Minibinder edits against an acyl carrier protein

The binder covered a mostly helical surface of an acyl carrier protein from Bacillota, where a tyrosine and several aliphatic side chains lay among acidic residues. All structures described here, and every gain, loss or lack of change in binding, were computed rather than measured.

Target sequence: MEIKEKIREILVNTIEGLKGKNLKYDEQLITTGYIDSYEIIQLMEVFENEFFVKIDIEKISLSNFETIDAMSTLILEMKGESHE

Starting minibinder, 93 residues: MIREELRYRIRQLKDAVNAVDYLIRYVSKAENVEPGEALFEQLQKDFKRAVKEIEEEFPEELTEEDREAIEYYKNEFKEKSEILERLIRRKKQ

In silico complex, binder last:
């Protein structure tokens, strides 16, 4: 399963307001108000568990969660760090 | 309808309280706390707005149980926020 498809599944299963939506990978989620700060923090926890990464809060900004594309980039960066 | 909407909004307050616990954990591991602090500031604004919206949009629909839950979560958020504030301050020293 592609990483972006897995992120989309996580979003629609975790975030009440996204349930049943067919999200585009470049759809803005924070600007639209679809997700709030507490949901971003919840997603950090879920991503650690689902992708077996450790989130480094020092590298986190709101823009990392604006789109599925941005989240994919963040996760791949975290996976690259876990190699070391 | 209104009752379900209120349950959802009050649950959002609980979720925000839990998010402070997660932030405490993430910030505890960090050397540079500025990104975590920025996210915490946004969480504080979102929590304050969520409470205000419930009280302004549904003032007559709130039961005593609803008001007790809201007050409980406001106190929990405050307590956990004070813990995180002290942690951030300590790490900046």
């Amino acid at each position: 399963m592609e990483i972006k498809e897995k992120i989309r599944e996580i979003l629609v299963n975790t975030i009440e307001g996204l349930k049943g939506k067919n999200l585009k990978y470049d759809e803005q989620l924070i600007t639209t108000g679809y997700i709030d700060s507490y949901e971003i923090i919840q997603l950090m926890e879920v991503f650690e568990n689902e992708f077996f990464v450790k989130i480094d809060i020092e590298k986190i900004s709101l823009s990392n969660f604006e789109t599925i594309d941005a989240m994919s980039t963040l996760i791949l960066e975290m996976k690259g760090e876990s190699h070391e | 309808m209104i009752r379900e909407e209120l349950r959802y909004r009050i649950r959002q307050l609980k979720d925000a309280v839990n998010a402070v616990d997660y932030l405490i954990r993430y910030v505890s591991k960090a050397e540079n706390v500025e990104p975590g602090e920025a996210l915490f500031e946004q969480l504080q604004k979102d929590f304050k707005r969520a409470v205000k919206e419930i009280e302004e949009e549904f003032p007559e629909e709130l039961t005593e149980e609803d008001r007790e839950a809201i007050e409980y979560y406001k106190n929990e958020f405050k307590e956990k926020s004070e813990i995180l504030e002290r942690l951030i301050r300590r790490k900046k020293q």

The binder's first helix lay across target Tyr38, Ile41 and Met44 and reached target Glu45, Glu48 and Ile57. The following loop met target Glu58, and the second helix ran back toward target Asp36 and Ser37. Each mutant was made from the best design so far and compared with it. All edits were in the binder.

The first mutant, p.Pro35Gln, replaced a second-helix proline that rested against target Glu58. With this edit, the binder was predicted to hold the target about as firmly. The glutamine kept that contact and also reached target Ile60, apparently to little effect. The edit was not kept.

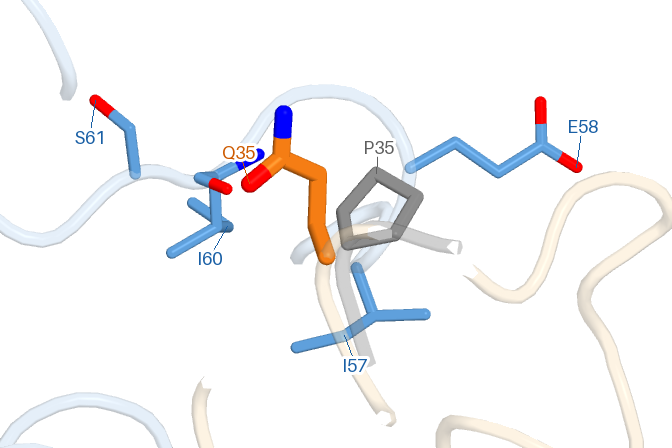
The p.Pro35Gln site with target Ile57, Glu58, Ile60 and Ser61, showing the old side chain in gray, the new one in orange and target residues in blue. Here and below, any dashes link polar atoms that lie close in one sampled model; only those that persist from model to model count as bonds in the text.

In the first helix, p.Tyr8Gln removed a ring that lay against target Glu16. Computed binding after the edit was about the same. The glutamine only grazed that glutamate, suggesting that the ring's contact had been worth little. The tyrosine stayed.

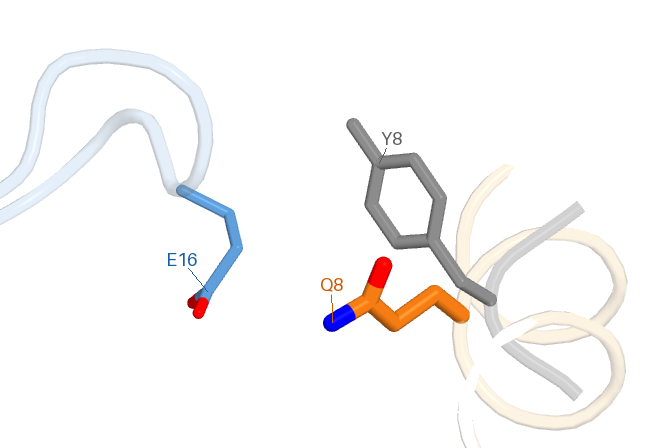
The p.Tyr8Gln site beside target Glu16.

The mutant p.Tyr26Leu/p.Gly36Lys changed both helices. Binder Tyr26 had touched target Met44, Glu48 and Ile57 and hydrogen-bonded to the side chain and backbone of target Glu45, while binder Gly36 had just brushed target Ile57. Predicted binding by this mutant trailed that of the starting design. The leucine met target Ile57 and Ile60, and the lysine hydrogen-bonded to their backbones. Contacts with target Met44 and Leu62 appeared elsewhere, but binder Ala30, Asn32 and Pro35 no longer nestled against target Glu58. That loosening around the loop may have been the cost, though this mutant could not assign it to either edit. The pair was set aside.

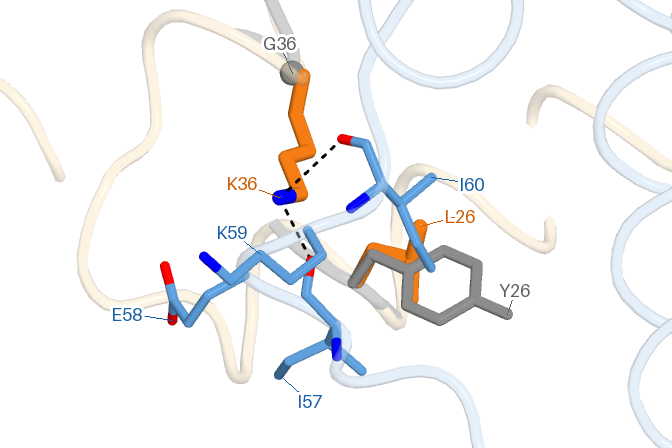
The p.Tyr26Leu/p.Gly36Lys sites with target Ile57, Glu58, Lys59 and Ile60, the old binder overlaid on the new pose.

Next, p.Tyr26Leu was made alone, removing the same ring and its hydrogen bonds to target Glu45. The modelled interaction with the target benefited. The leucine settled against target Ile55 and Ile57, while binder Tyr22, a helical turn away, gained contact with target Met44 and a hydrogen bond to target Glu48. Leucine probably suited the hydrophobic isoleucines and left room for the neighboring ring. By comparison, the lysine appeared responsible for the previous mutant's loss. This became the best design so far.

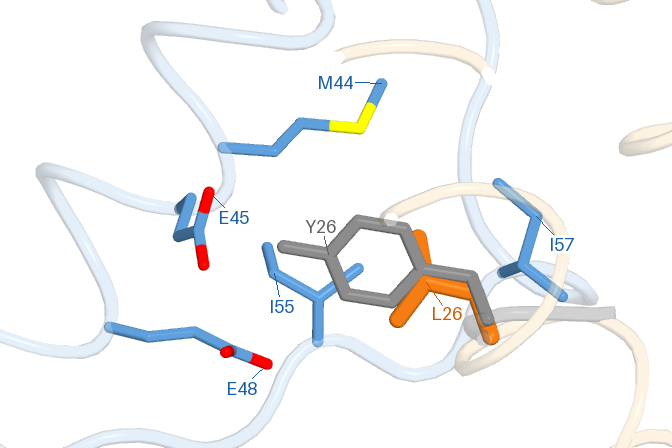
The p.Tyr26Leu site among target Met44, Glu45, Glu48, Ile55 and Ile57.

The edit p.Tyr22Lys replaced that neighboring tyrosine, which now spanned target Ile41, Met44, Glu45 and Glu48. Swapped into the best design so far, it impaired predicted binding. The lysine touched target Ile41 and formed a salt bridge with target Glu45, but the hydrogen bond to target Glu48 was gone, and binder Leu26 lost target Ile55. A complementary charge seemed a poor exchange for the ring's broad coverage, and the edit was dropped.

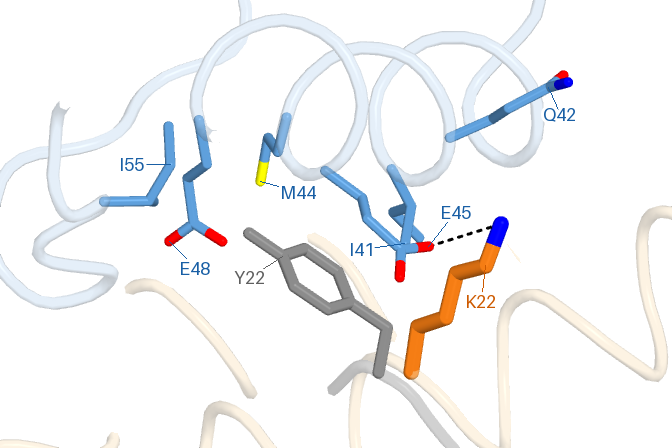
The p.Tyr22Lys site with target Ile41, Gln42, Met44, Glu45, Glu48 and Ile55.

In p.Tyr22Lys/p.Lys52Arg, the same tyrosine was replaced along with a second-helix lysine that had no lasting contact with the target. The pair was computed to be unfavorable for binding. Binder Lys22 again met target Ile41 and paired with target Glu45, while binder Arg52 found no stable partner. The missing ring was the likely cause, as in the single mutant. Neither edit was kept.

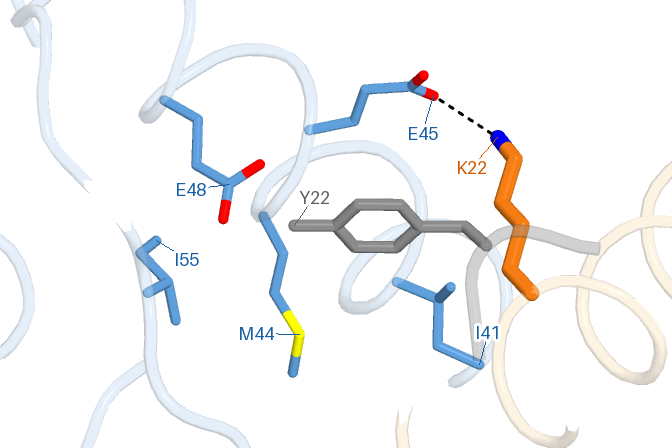
The p.Tyr22Lys site in the double mutant, with target Ile41, Met44, Glu45, Glu48 and Ile55.

In the loop, p.Ala30Asn replaced a small side chain tucked against target Glu58. With this edit, the binder was predicted to hold the target far less firmly. The asparagine and binder Pro35 both touched target Ile57, and the backbone hydrogen bond from binder Glu31 to target Glu58 disappeared. The larger, polar side chain may have unseated the loop. Alanine was retained.

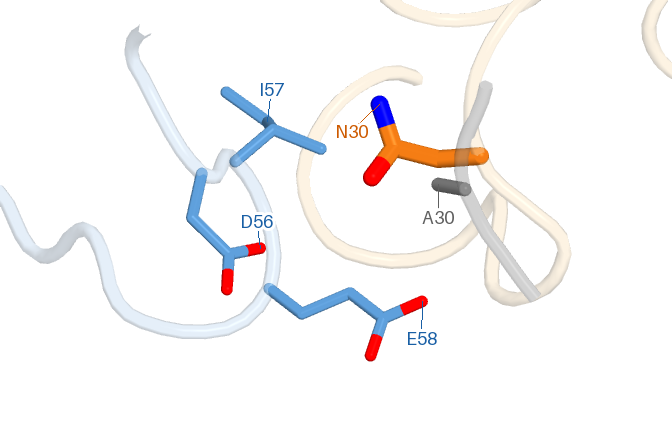
The p.Ala30Asn site with target Asp56, Ile57 and Glu58.

The mutant p.Asp15Trp/p.Leu26Ile altered the first helix where the aspartate had touched target Tyr38 and the leucine target Ile55 and Ile57. Computed binding after these edits was much weaker. The tryptophan only skimmed target Thr14 and Gln42, and the isoleucine kept target Ile57 but lost target Ile55. The bulky ring may have found no seat, and isoleucine, which branches nearer the backbone, may have fitted less well than leucine. Their effects could not be separated, and both were discarded.

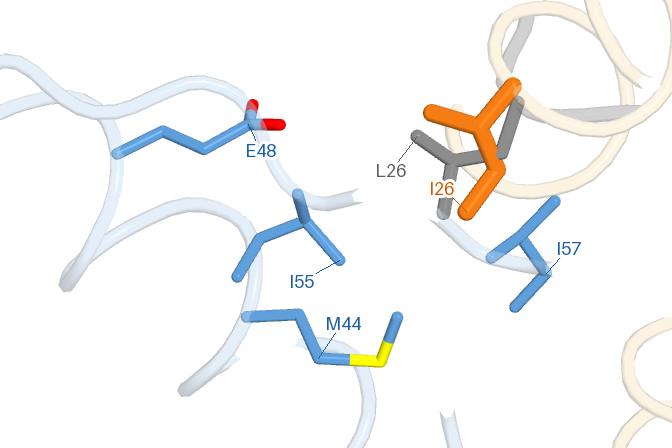
The p.Leu26Ile site with target Met44, Glu48, Ile55 and Ile57.

The edit p.Ala50Met lengthened a second-helix residue that had made no consistent target contact. Predicted binding by this mutant surpassed that of the best design so far. The methionine reached target Tyr38, already bordered by binder Gln12, Ala16, Ala19 and Leu43. Its flexible, nonpolar side chain probably buried more of the aromatic ring. The edit was carried forward with p.Tyr26Leu.

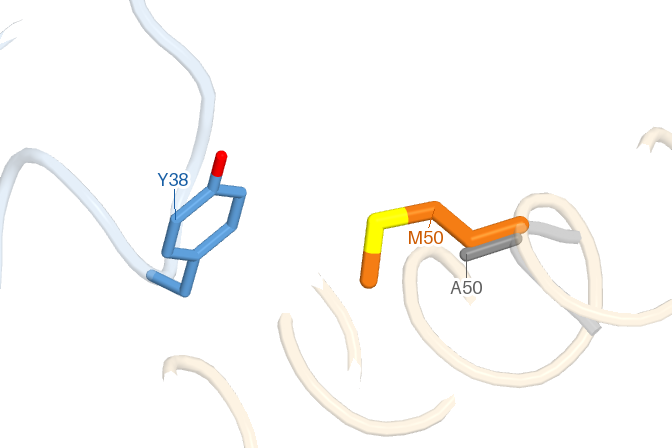
The p.Ala50Met site beside target Tyr38.

In p.Arg25Glu/p.Glu31Gln, the first-helix arginine had formed a salt bridge with target Glu45, and the loop glutamate a backbone hydrogen bond with target Glu58. The modelled interaction was essentially unaffected. Binder Glu25 had no regular partner, while binder Gln31 preserved the backbone bond, which needs no particular side chain. The salt bridge seemed to add little, as is common for charge pairs open to water. Neither edit was adopted.

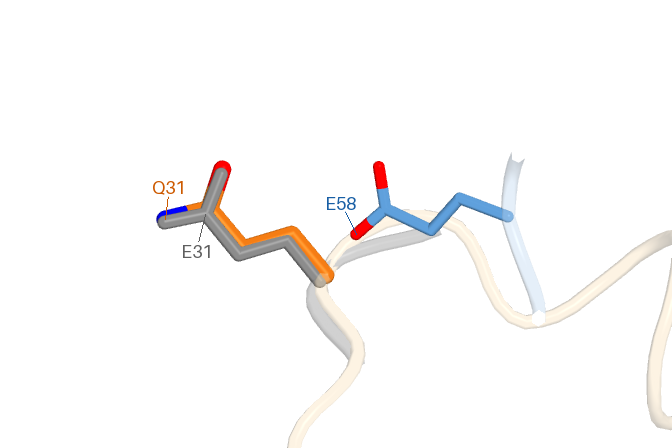
The p.Glu31Gln site beside target Glu58.

The edit p.Arg25Lys kept the positive charge but shortened the side chain that had paired with target Glu45. Placed in the best design so far, it did not appreciably alter predicted binding. The lysine made no persistent target contact, further evidence that the salt bridge was dispensable. The arginine remained.

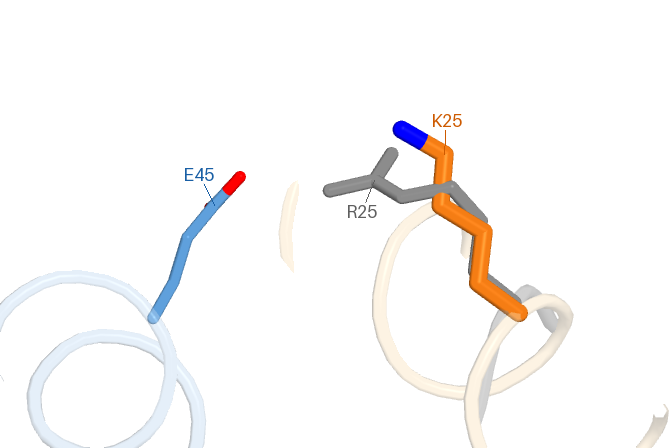
The p.Arg25Lys site beside target Glu45.

The mutant p.Pro35Gln/p.Leu39Ile changed the second helix, where the proline rested on target Glu58 and the leucine now only grazed target Met44, Ile57 and Leu62. The pair was computed to be favorable for binding. The glutamine touched target Glu58 and Ile60, the isoleucine fitted against target Ile41 and Leu62, and binder Gln42 also gained target Leu62. Since p.Pro35Gln had been neutral in the starting design, closer hydrophobic contact by the isoleucine was a plausible reason, but that edit was not tested alone. Both were carried forward.

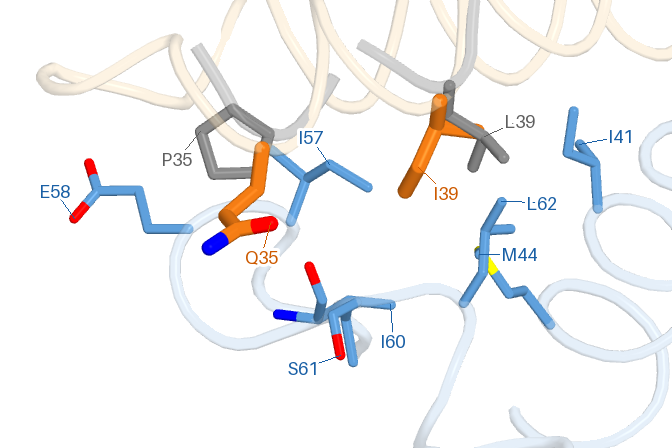
The p.Pro35Gln/p.Leu39Ile sites with target Ile41, Met44, Ile57, Glu58, Ile60, Ser61 and Leu62.

The edit p.Leu26Asp put a carboxylate where leucine had lain against target Ile55 and Ile57. With it, the binder was predicted to hold the target much less firmly. The aspartate kept only target Ile57. Although binder Gln35 gained target Ser61, binder Ile39 and Gln42 lost target Leu62, and the salt bridge to target Glu45 broke. A negative charge was probably costly on a hydrophobic patch bordered by glutamates. The edit was rejected.

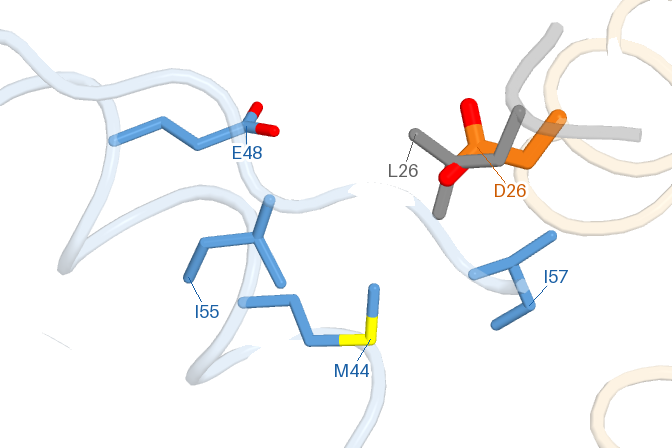
The p.Leu26Asp site with target Met44, Glu48, Ile55 and Ile57.

In p.Tyr22Ser/p.Ala30Leu, the tyrosine had covered target Ile41, Met44 and Glu45 and hydrogen-bonded to target Glu48, and the alanine had touched target Glu58. Computed binding after the edits was far weaker. The serine reached only target Glu45, forming a hydrogen bond, and the leucine met target Ile57 and Glu58. Backbone bonding to target Glu58 shifted from binder Glu31 to binder Glu34, Gln35 and Gly36. Binder Leu26 lost target Ile55, and binder Asp15 lost a hydrogen bond to target Gln42. The missing ring, the rearranged loop or both could have been responsible, and neither edit was kept.

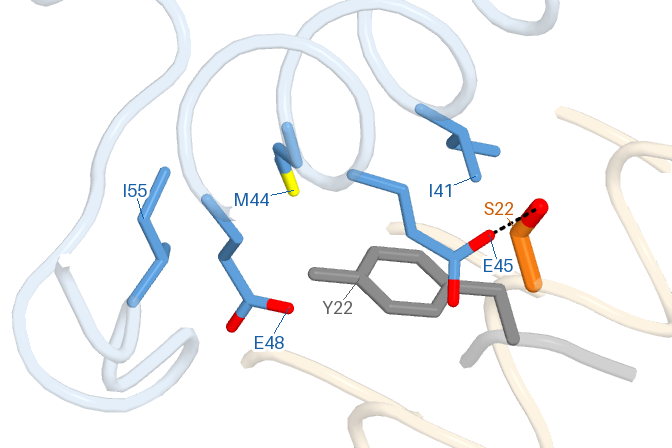
The p.Tyr22Ser site with target Ile41, Met44, Glu45, Glu48 and Ile55.

The edit p.Glu31Tyr replaced the loop glutamate whose backbone bonded to target Glu58. Predicted binding by this mutant resembled that of the best design so far. Tyrosine made the same bond, as glutamine had, so the main chain seemed to be what mattered here. The glutamate stayed.

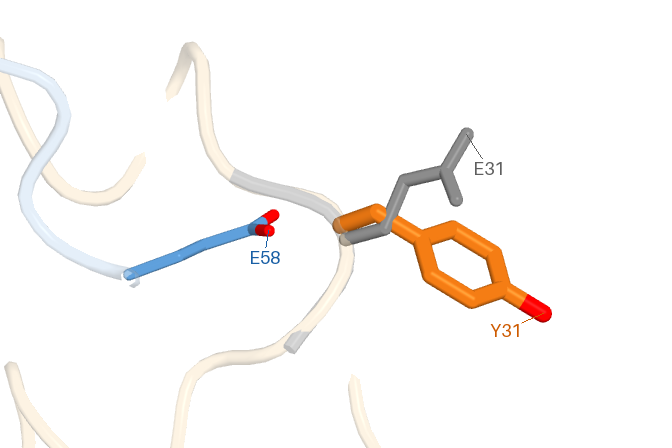
The p.Glu31Tyr site beside target Glu58.

With p.Tyr8Leu, an aliphatic side chain replaced the ring lying against target Glu16. The modelled interaction was largely unaffected. Leucine maintained the contact, and the similar results for tyrosine, glutamine and leucine suggested a tolerant position at the edge of the interface. The edit was not adopted.

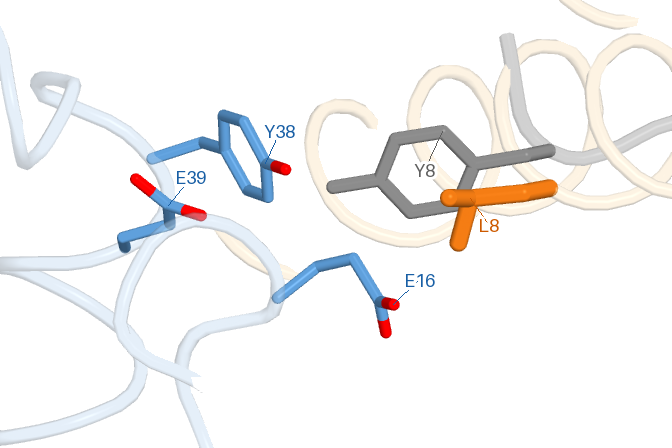
The p.Tyr8Leu site with target Glu16, Tyr38 and Glu39.

The mutant p.Leu26Ile/p.Ile39Val changed the leucine that touched target Ile55 and Ile57 and the isoleucine that touched target Ile41 and Leu62. Swapped into the best design so far, the pair severely impaired predicted binding. Binder Ile26 again missed target Ile55, and binder Val39 met target Ile41 and Ile60 but not Leu62. Binder Ala30 and Glu31 lost their hold on target Glu58, and binder Asp15 its hydrogen bond to target Gln42. Side-chain shape and reach seemed to matter beyond hydrophobicity, though neither edit was isolated. Both were dropped.

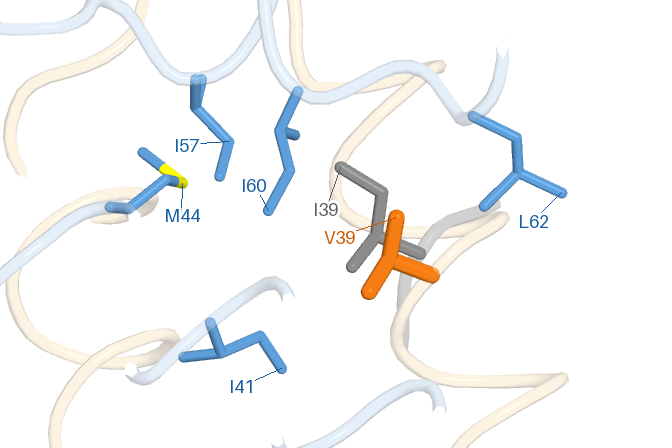
The p.Ile39Val site with target Ile41, Met44, Ile57, Ile60 and Leu62.

The best design overall was p.Tyr26Leu/p.Pro35Gln/p.Leu39Ile/p.Ala50Met. It was predicted to bind far better than the starting design, and its interface was modelled with confidence.

Final sequence: MIREELRYRIRQLKDAVNAVDYLIRLVSKAENVEQGEAIFEQLQKDFKRMVKEIEEEFPEELTEEDREAIEYYKNEFKEKSEILERLIRRKKQ

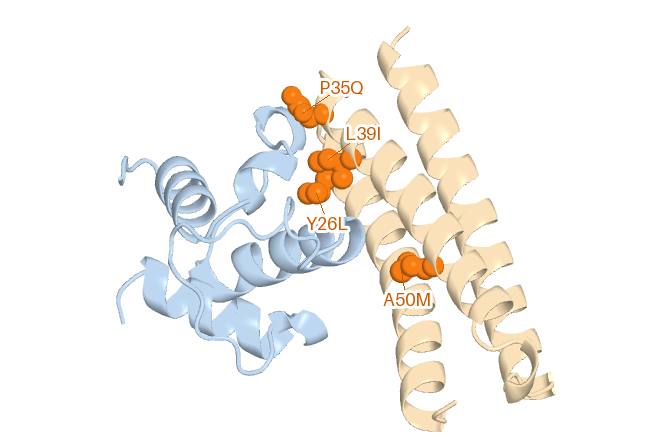
The whole final complex, with the target in pale blue, the binder in pale orange and side chains that differ from the start as orange spheres.

The predictions favored a binder that covered the hydrophobic parts of this acidic surface with closely fitting side chains. That meant leucine at binder position 26 against target Ile55 and Ile57, tyrosine at 22 across target Ile41 and Met44 with a hydrogen bond to target Glu48, and methionine at 50 against target Tyr38. Isoleucine at binder position 39, against target Ile41 and Leu62, was favored together with glutamine at 35. The binder loop did best with a small alanine at 30 and backbone hydrogen bonds from positions 31 and 32 to target Glu58, while binder positions 8, 25 and 31 tolerated the side chains tried.

The predictions disfavored trading binder Tyr22 for lysine despite the salt bridge gained, placing aspartate at 26 or asparagine at 30, and adding lysine at 36 alongside leucine at 26. Tryptophan at binder position 15, serine at 22, isoleucine at 26, leucine at 30 and valine at 39 appeared only in pairs with much weaker predicted binding, so the case for avoiding each one was less certain.